User: The target is the medium/long-chain acyl-CoA thioesterase YigI: MEFPVHIPFVELLGFELLRWENDEAEIRFDARSEHQNSFSVVHGGALMTLLDVAMAHAARSGHPELGAVTIEMKTSFMQAARGPLLAKARVLHRSATMAFVEARVLDAEGALCCHASGTFKCIRRLPVGAKASQALNGAAPVQTD

The starting minibinder is: GLDELIDPEAYLANPRNRRLFRAMLRSTGAETPEEVERFLRRYAEDDPDLQEAYRALRADPERMLELARQ

Modelled complex:
């Protein structure tokens, strides 16, 4: 399925959104050679992006009127990630404005390659079609010290 | 407001509160009372659920974390 908003970095990497409902999200990533190091292992940065996007869509979970701003995430790398990958994210719990989320990346054999946990601030986006609604993917106005 | 305190044991006796607070600890990676307080101080003002957690944490930060981790 298509991502609910245009995200140029996601398009550059070639993520495919499979679902984002019921506090969950799944993204397929068929990594190409340019996403890999000299050992044919997917770069950690690409994996971190995959986990972040998956968790953000679990936090938004079928609600295109919500944006999700990453507050923190922590990633653990257990095994080298090669070949087609599947990211699965789920919300652990919600408060009124926050989602506490986790995700994992599995290879084609179902092996756990990496895991992340993340904290997301959920904010109301402008109505669909408003230009400001696309600013949420990097320009949310809510950041505090 | 955020200046009222809640007994940590009373707060965490509610399963929803306990699950919320534990999920917050897991996703933020906060380990010390100071780290948890920093997160809650920053994000509780507009979040009634986090306001209650913050009031319980402020009453006895060490005890709150001890109980949450049991």

Expert: All structures and binding effects here are computed predictions, with no experimental test behind them.

User: Binder Pro48 only grazes target Ala96. Does Pro48 to Ala send binding up, down or leave it flat?

Expert: Flat, by prediction, so the starting design remains the current lead. Alanine grazes the same residue, suggesting that the proline ring adds little here.

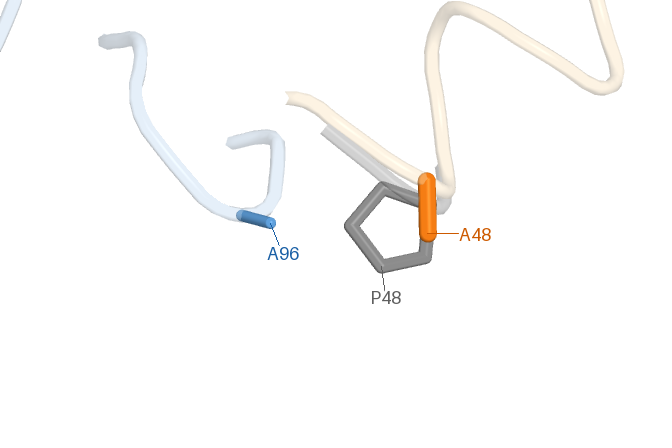
Pro48 to Ala beside target Ala96, with the old side chain gray, the new one orange and the target blue. Only one of the repeated predictions is pictured each time, with dashes for its possible hydrogen bonds; only those that persist from model to model count as bonds in the text.

User: Binder Phe39 rests against target Met98, Phe100 and Thr119. Does binding survive Phe39 to Thr intact?

Expert: No, it is predicted to weaken sharply, and no reliable bound structure emerges. Small, polar threonine probably cannot cover this largely hydrophobic patch as the ring does.

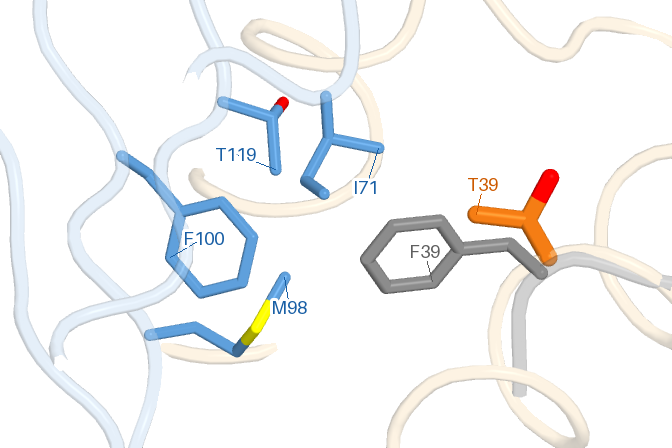
Phe39 to Thr, overlaid on the lead's pose, with target Met98, Phe100 and Thr119.

User: Binder Arg16 brushes target His93 and Arg94, and binder Leu50 lies against target Ser95. Is Arg16 to Asp with Leu50 to Gln worth it?

Expert: Probably not; predicted binding falls steeply, with no dependable placement. Either the charge reversal or the loss of leucine's nonpolar packing could be responsible.

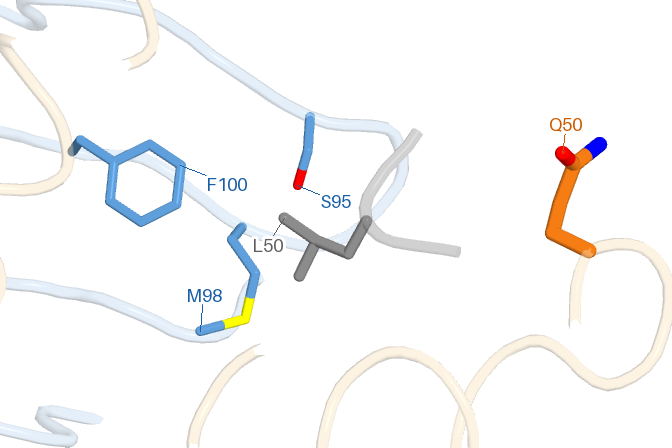
Leu50 to Gln, overlaid on the lead's pose, with target Ser95, Met98 and Phe100.

User: Up, down or flat for Tyr43 to His, Glu45 to Asp and Leu57 to Phe? Only the tyrosine has steady contacts, with target Ile71 and Met98.

Expert: Up, in the prediction, and this mutant becomes the current lead. His43 keeps only the contact with target Met98, while the other two still make no lasting contact. That doesn't explain the gain, and no single mutation can take the credit.

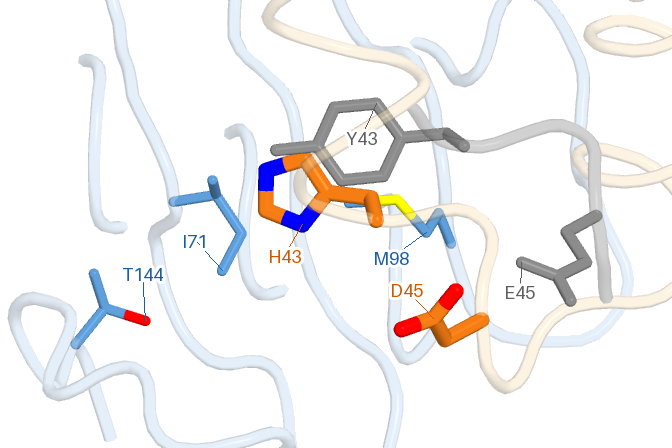
Tyr43 to His and Glu45 to Asp, with target Ile71 and Met98.

User: Binder Arg19 touches target His93, and binder Ala23 meets target Leu92, His93 and Phe100. Binder Asp46 forms a salt bridge to target Lys121 and touches target Asn137. Does binding survive Arg19 to Tyr, Ala23 to Leu and Asp46 to Asn?

Expert: No, it is expected to weaken greatly, and the complex becomes uncertain. Leucine may crowd the alanine's space, and neutral asparagine cannot keep the salt bridge, but the three effects are entangled.

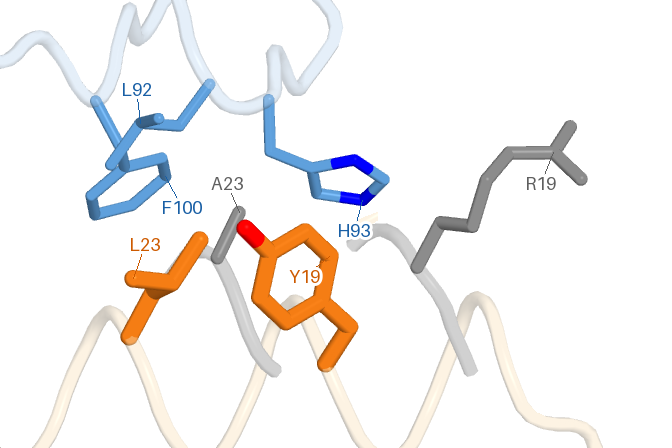
Ala23 to Leu and Arg19 to Tyr, with target Leu92, His93 and Phe100.

User: Is Ala23 to Met with Leu50 to Thr worthwhile? The alanine touches target Leu92, His93 and Phe100, and the leucine target Ser95.

Expert: Probably not; binding is predicted to fall. Met23 loses target His93, and Thr50 merely skims target Met98. Binder Arg16 and His43 gain hydrogen bonds, but binder Arg26 loses its contacts with target Leu92 and Glu102. A longer side chain at one site and a shorter one at the other may shift the binder.

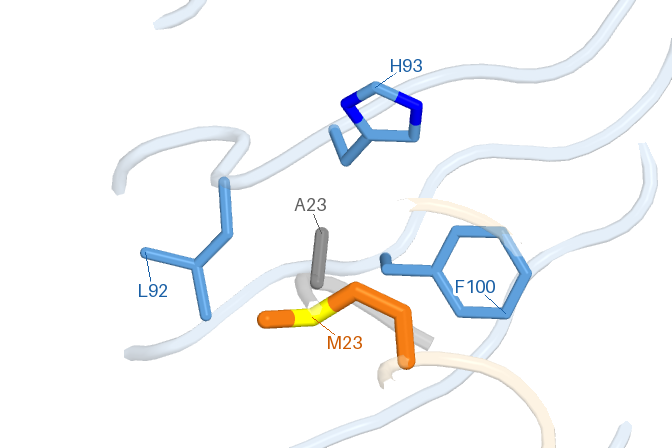
Ala23 to Met, with target Leu92, His93 and Phe100.

User: Binder Asp47 hydrogen-bonds to target Ser95 and Thr97, and to the backbone of target Ala96 and Thr97. Up, down or flat for Asp47 to Leu?

Expert: Far down, by prediction, with no credible docking. Leucine's side chain cannot accept hydrogen bonds, so the binder probably loses its anchor on this target loop.

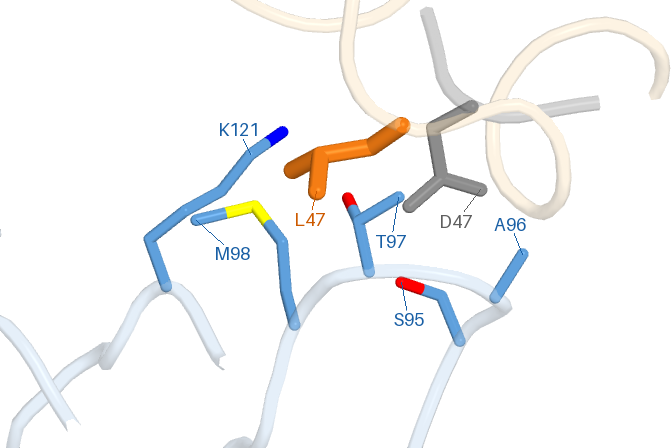
Asp47 to Leu, overlaid on the lead's pose, with target Ser95, Ala96 and Thr97.

User: Binder Arg26 pairs with target Glu102 and lies on target Leu92. Binder Asp49 touches target Ser95 and hydrogen-bonds to the backbone of target Ala96. Does binding withstand Arg26 to Ile plus Asp49 to Tyr?

Expert: No, modeled binding is much weaker. Ile26 still meets target Leu92, and Tyr49 lies against target Ser95 and Ala96, but the salt bridge and the loop hydrogen bond disappear. Either loss could matter.

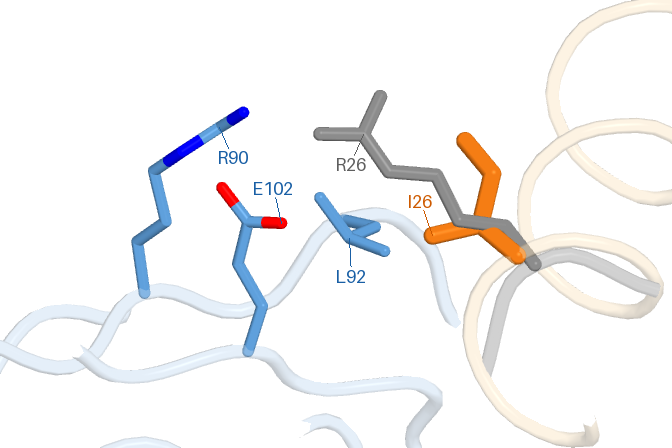
Arg26 to Ile, with target Arg90, Leu92 and Glu102.

User: Binder Glu31 and Ala53 have no stable target contact. Are Glu31 to Arg and Ala53 to Met worth making?

Expert: Probably, yes. A gain in binding is predicted, and both join the current lead. Neither new residue steadily touches the target, so the contacts leave the gain unexplained.

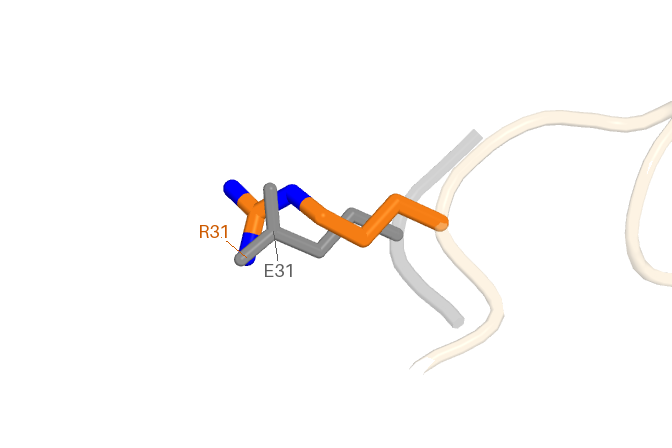
Glu31 to Arg, with no target residue near enough to draw.

User: Up, down or flat for Asp47 to Asn, at the aspartate that bonds to target Ser95, Ala96 and Thr97?

Expert: Down sharply, in the prediction, without a trustworthy complex. Asparagine is similar in size but trades a charged oxygen for a hydrogen-bond donor. Since leucine also fares badly, the loop seems to need the carboxylate itself.

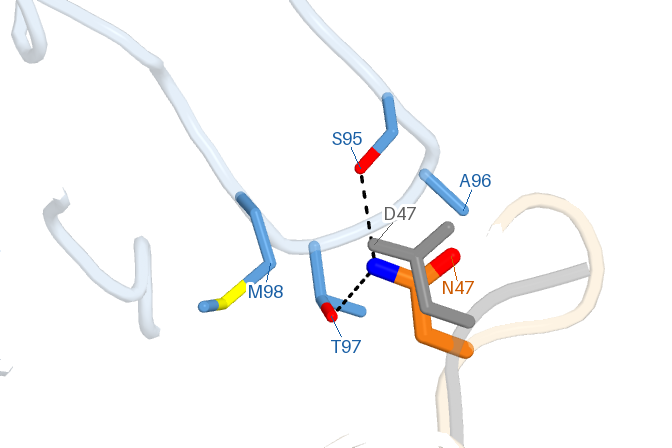
Asp47 to Asn, with target Ser95, Ala96 and Thr97.

User: Does binding survive Arg16 to Ser, Ser27 to Asp and Leu50 to Arg? The original arginine grazes target His93, and the leucine meets target Ser95 and Met98. Binder Ser27 touches target Phe100, and its backbone hydrogen-bonds to target Ser117.

Expert: No, a large loss is predicted, and the binder finds no clear position. Burying new charges against hydrophobic side chains is a plausible cause, though no mutation is isolated.

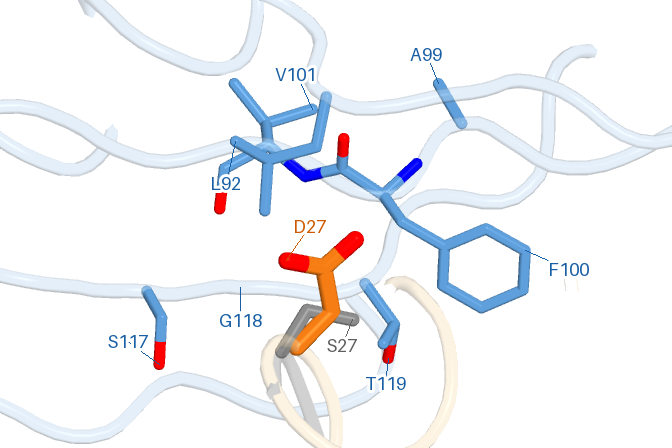
Ser27 to Asp, overlaid on the lead's pose, with target Phe100, Ser117 and Thr119.

User: Is Arg26 to Ile worth it alone? The arginine contacts target Leu92 and Glu102, close to the positive target Arg90.

Expert: Not for binding; little change is expected, and the current lead stays. Ile26 keeps the packing with target Leu92 and a backbone hydrogen bond to target Ser117. Relief from charge repulsion may offset the lost salt bridge. This points to Asp49 to Tyr as the earlier problem, although the lead has since changed.

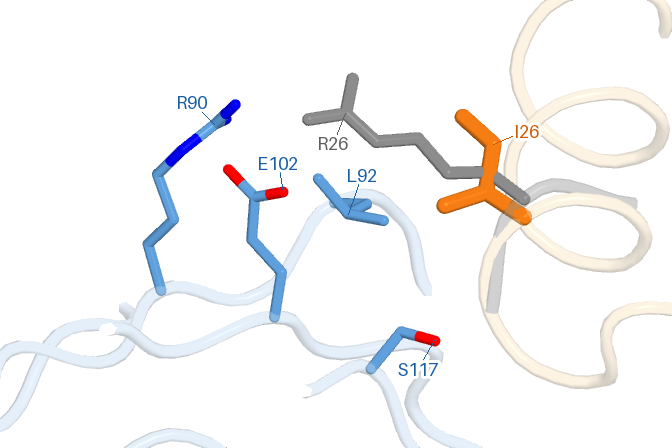
Arg26 to Ile, with target Arg90, Leu92, Glu102 and Ser117.

User: Binder Met24 leans on target Phe100. Up, down or flat for Met24 to Glu?

Expert: Predicted binding goes far down, with no convincing bound arrangement. Glutamate likely pays heavily for shedding water beside an aromatic ring that offers no countercharge.

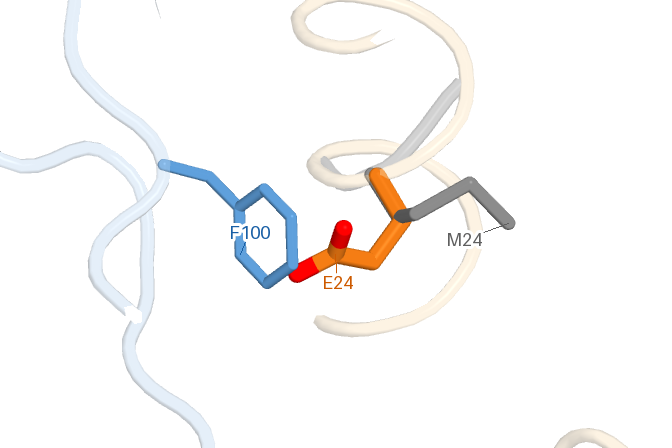
Met24 to Glu, overlaid on the lead's pose, with target Phe100.

User: Binder Arg19 meets target His93, and binder Ser27 meets target Phe100 and Ser117. Does binding hold up under Arg19 to Ile with Ser27 to Asp?

Expert: No, it is predicted to drop severely, leaving the placement unresolved. Both mutants carrying Asp27 fare badly, suggesting that charge is unwelcome there, but each includes other mutations.

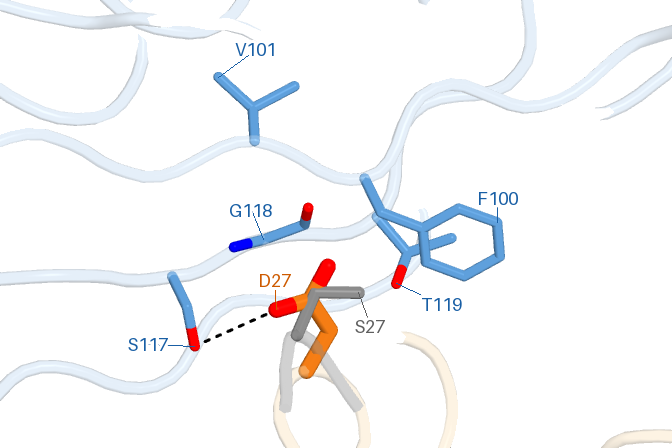
Ser27 to Asp, with target Phe100, Ser117 and Thr119.

User: Binder Ala23 now sits against target Leu92 and His93. Is Ala23 to Tyr worth trying?

Expert: Probably not; expected binding is far weaker. Tyrosine touches the same pair, but binder Arg19 loses target His93 and binder Arg26 loses target Leu92. The bulky ring may prop the helix away from the target.

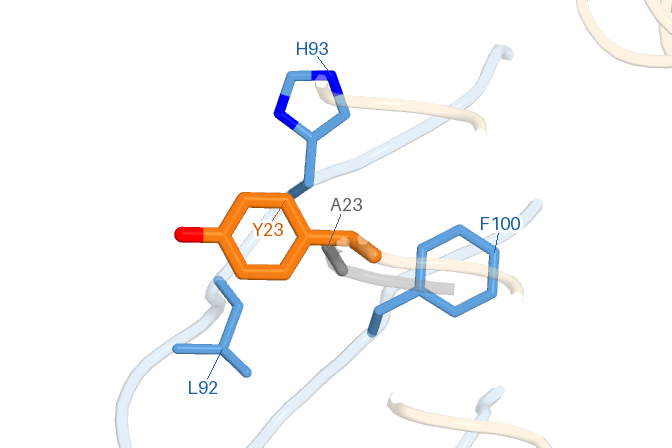
Ala23 to Tyr, with target Leu92, His93 and Phe100.

User: Up, down or flat for Met24 to Gln, Asp46 to Tyr and Asp49 to Glu? The originals respectively touch target Phe100, pair with target Lys121 and bond to the backbone of target Ala96.

Expert: Down by a wide margin, as modeled, with no well-defined complex. Hydrophobic packing, a salt bridge and hydrogen-bond geometry may all suffer, in unknown shares.

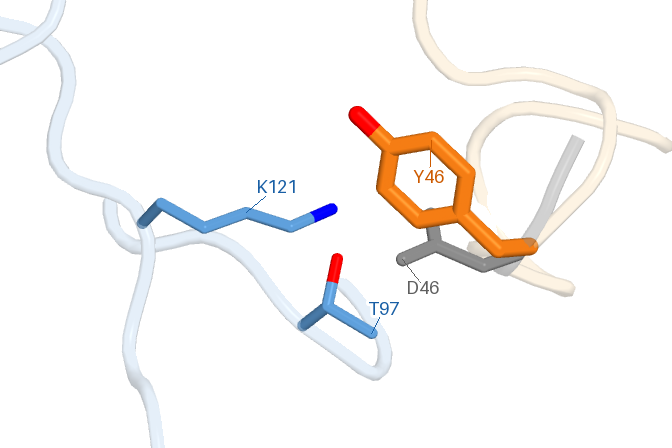
Asp46 to Tyr, overlaid on the lead's pose, with target Thr97 and Lys121.

User: Is Ser27 to Ala worth it, where the serine contacts target Phe100 and Ser117?

Expert: Probably, yes. Predicted binding improves, making this the current lead. Ala27 keeps both the packing and the backbone hydrogen bond. With those unchanged, the benefit may come from removing a hydroxyl from a largely nonpolar spot.

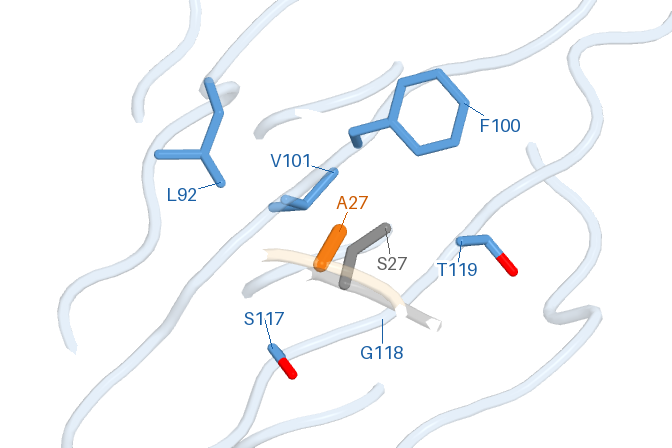
Ser27 to Ala, with target Leu92, Phe100 and Ser117.

User: That alanine sits against target Phe100 and bonds to target Ser117. Does binding survive Ala27 to Leu?

Expert: No, computed binding weakens greatly. Leucine reaches target Leu92, Phe100, Val101 and Ser117, but the backbone hydrogen bond goes, and binder Ala23 and Arg26 lose target Leu92. The site appears too tight for it.

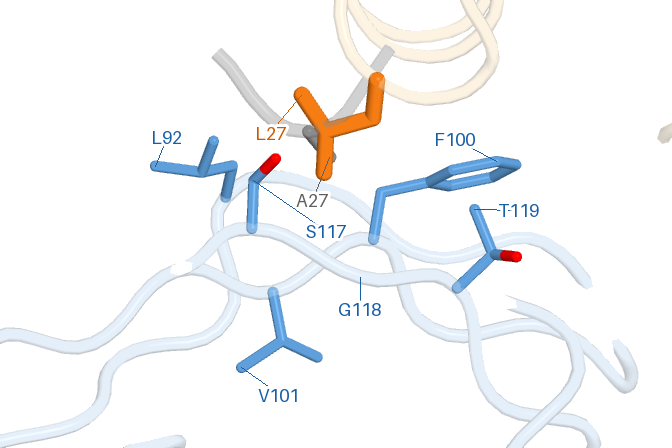
Ala27 to Leu, with target Leu92, Phe100, Val101 and Ser117.

User: Up, down or flat for Ala23 to Gln, at the alanine touching target Leu92 and His93?

Expert: Steeply down, by prediction. Glutamine touches the same residues, so the contacts give no clear cause. Crowding would fit, since every mutant that enlarges this position does worse.

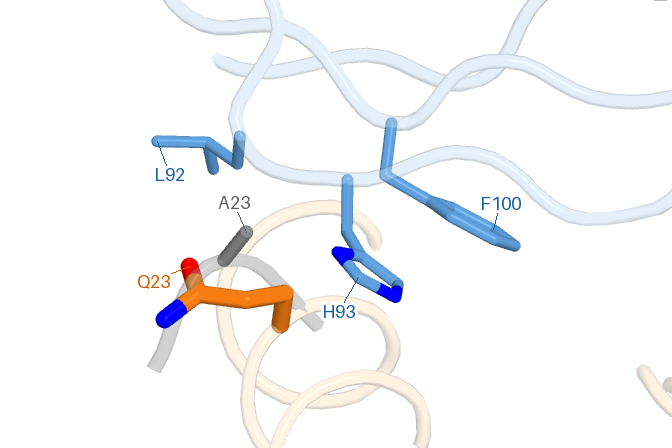
Ala23 to Gln, with target Leu92, His93 and Phe100.

User: Which design comes out best overall?

Expert: The one carrying Ser27 to Ala, Glu31 to Arg, Tyr43 to His, Glu45 to Asp, Ala53 to Met and Leu57 to Phe. It is predicted to bind far better than the start, with a confidently modeled interface.

Its sequence is: GLDELIDPEAYLANPRNRRLFRAMLRATGARTPEEVERFLRRHADDDPDLQEMYRAFRADPERMLELARQ

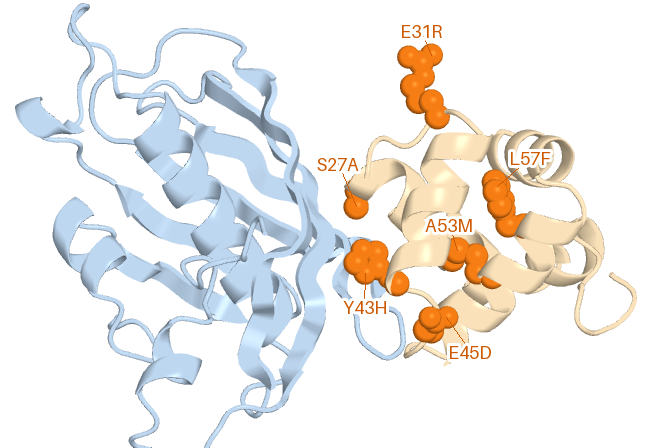
The final complex, with the target pale blue, the binder pale orange and the mutated side chains as orange spheres.

User: What does this target want from a binder?

Expert: The predictions favor close, nonpolar packing over the strands bearing target Leu92, Met98 and Phe100. That means small alanines at binder positions 23 and 27, alongside the larger hydrophobic Leu20, Met24, Phe39 and Leu50. Of those four, only Met24 and Phe39 are supported by single mutations.

They also favor binder Asp47 for gripping the target loop from Ser95 to Thr97. Binder Asp49, on the same loop, and binder Asp46, paired with target Lys121, look worth keeping, though that evidence comes from combined mutations. Binder position 26 accepts arginine or isoleucine, and position 48 proline or alanine.

The predictions argue against bulk at binder positions 23 and 27, charged or small polar replacements for the hydrophobic residues facing target Phe100, and loss of the carboxylate at binder position 47.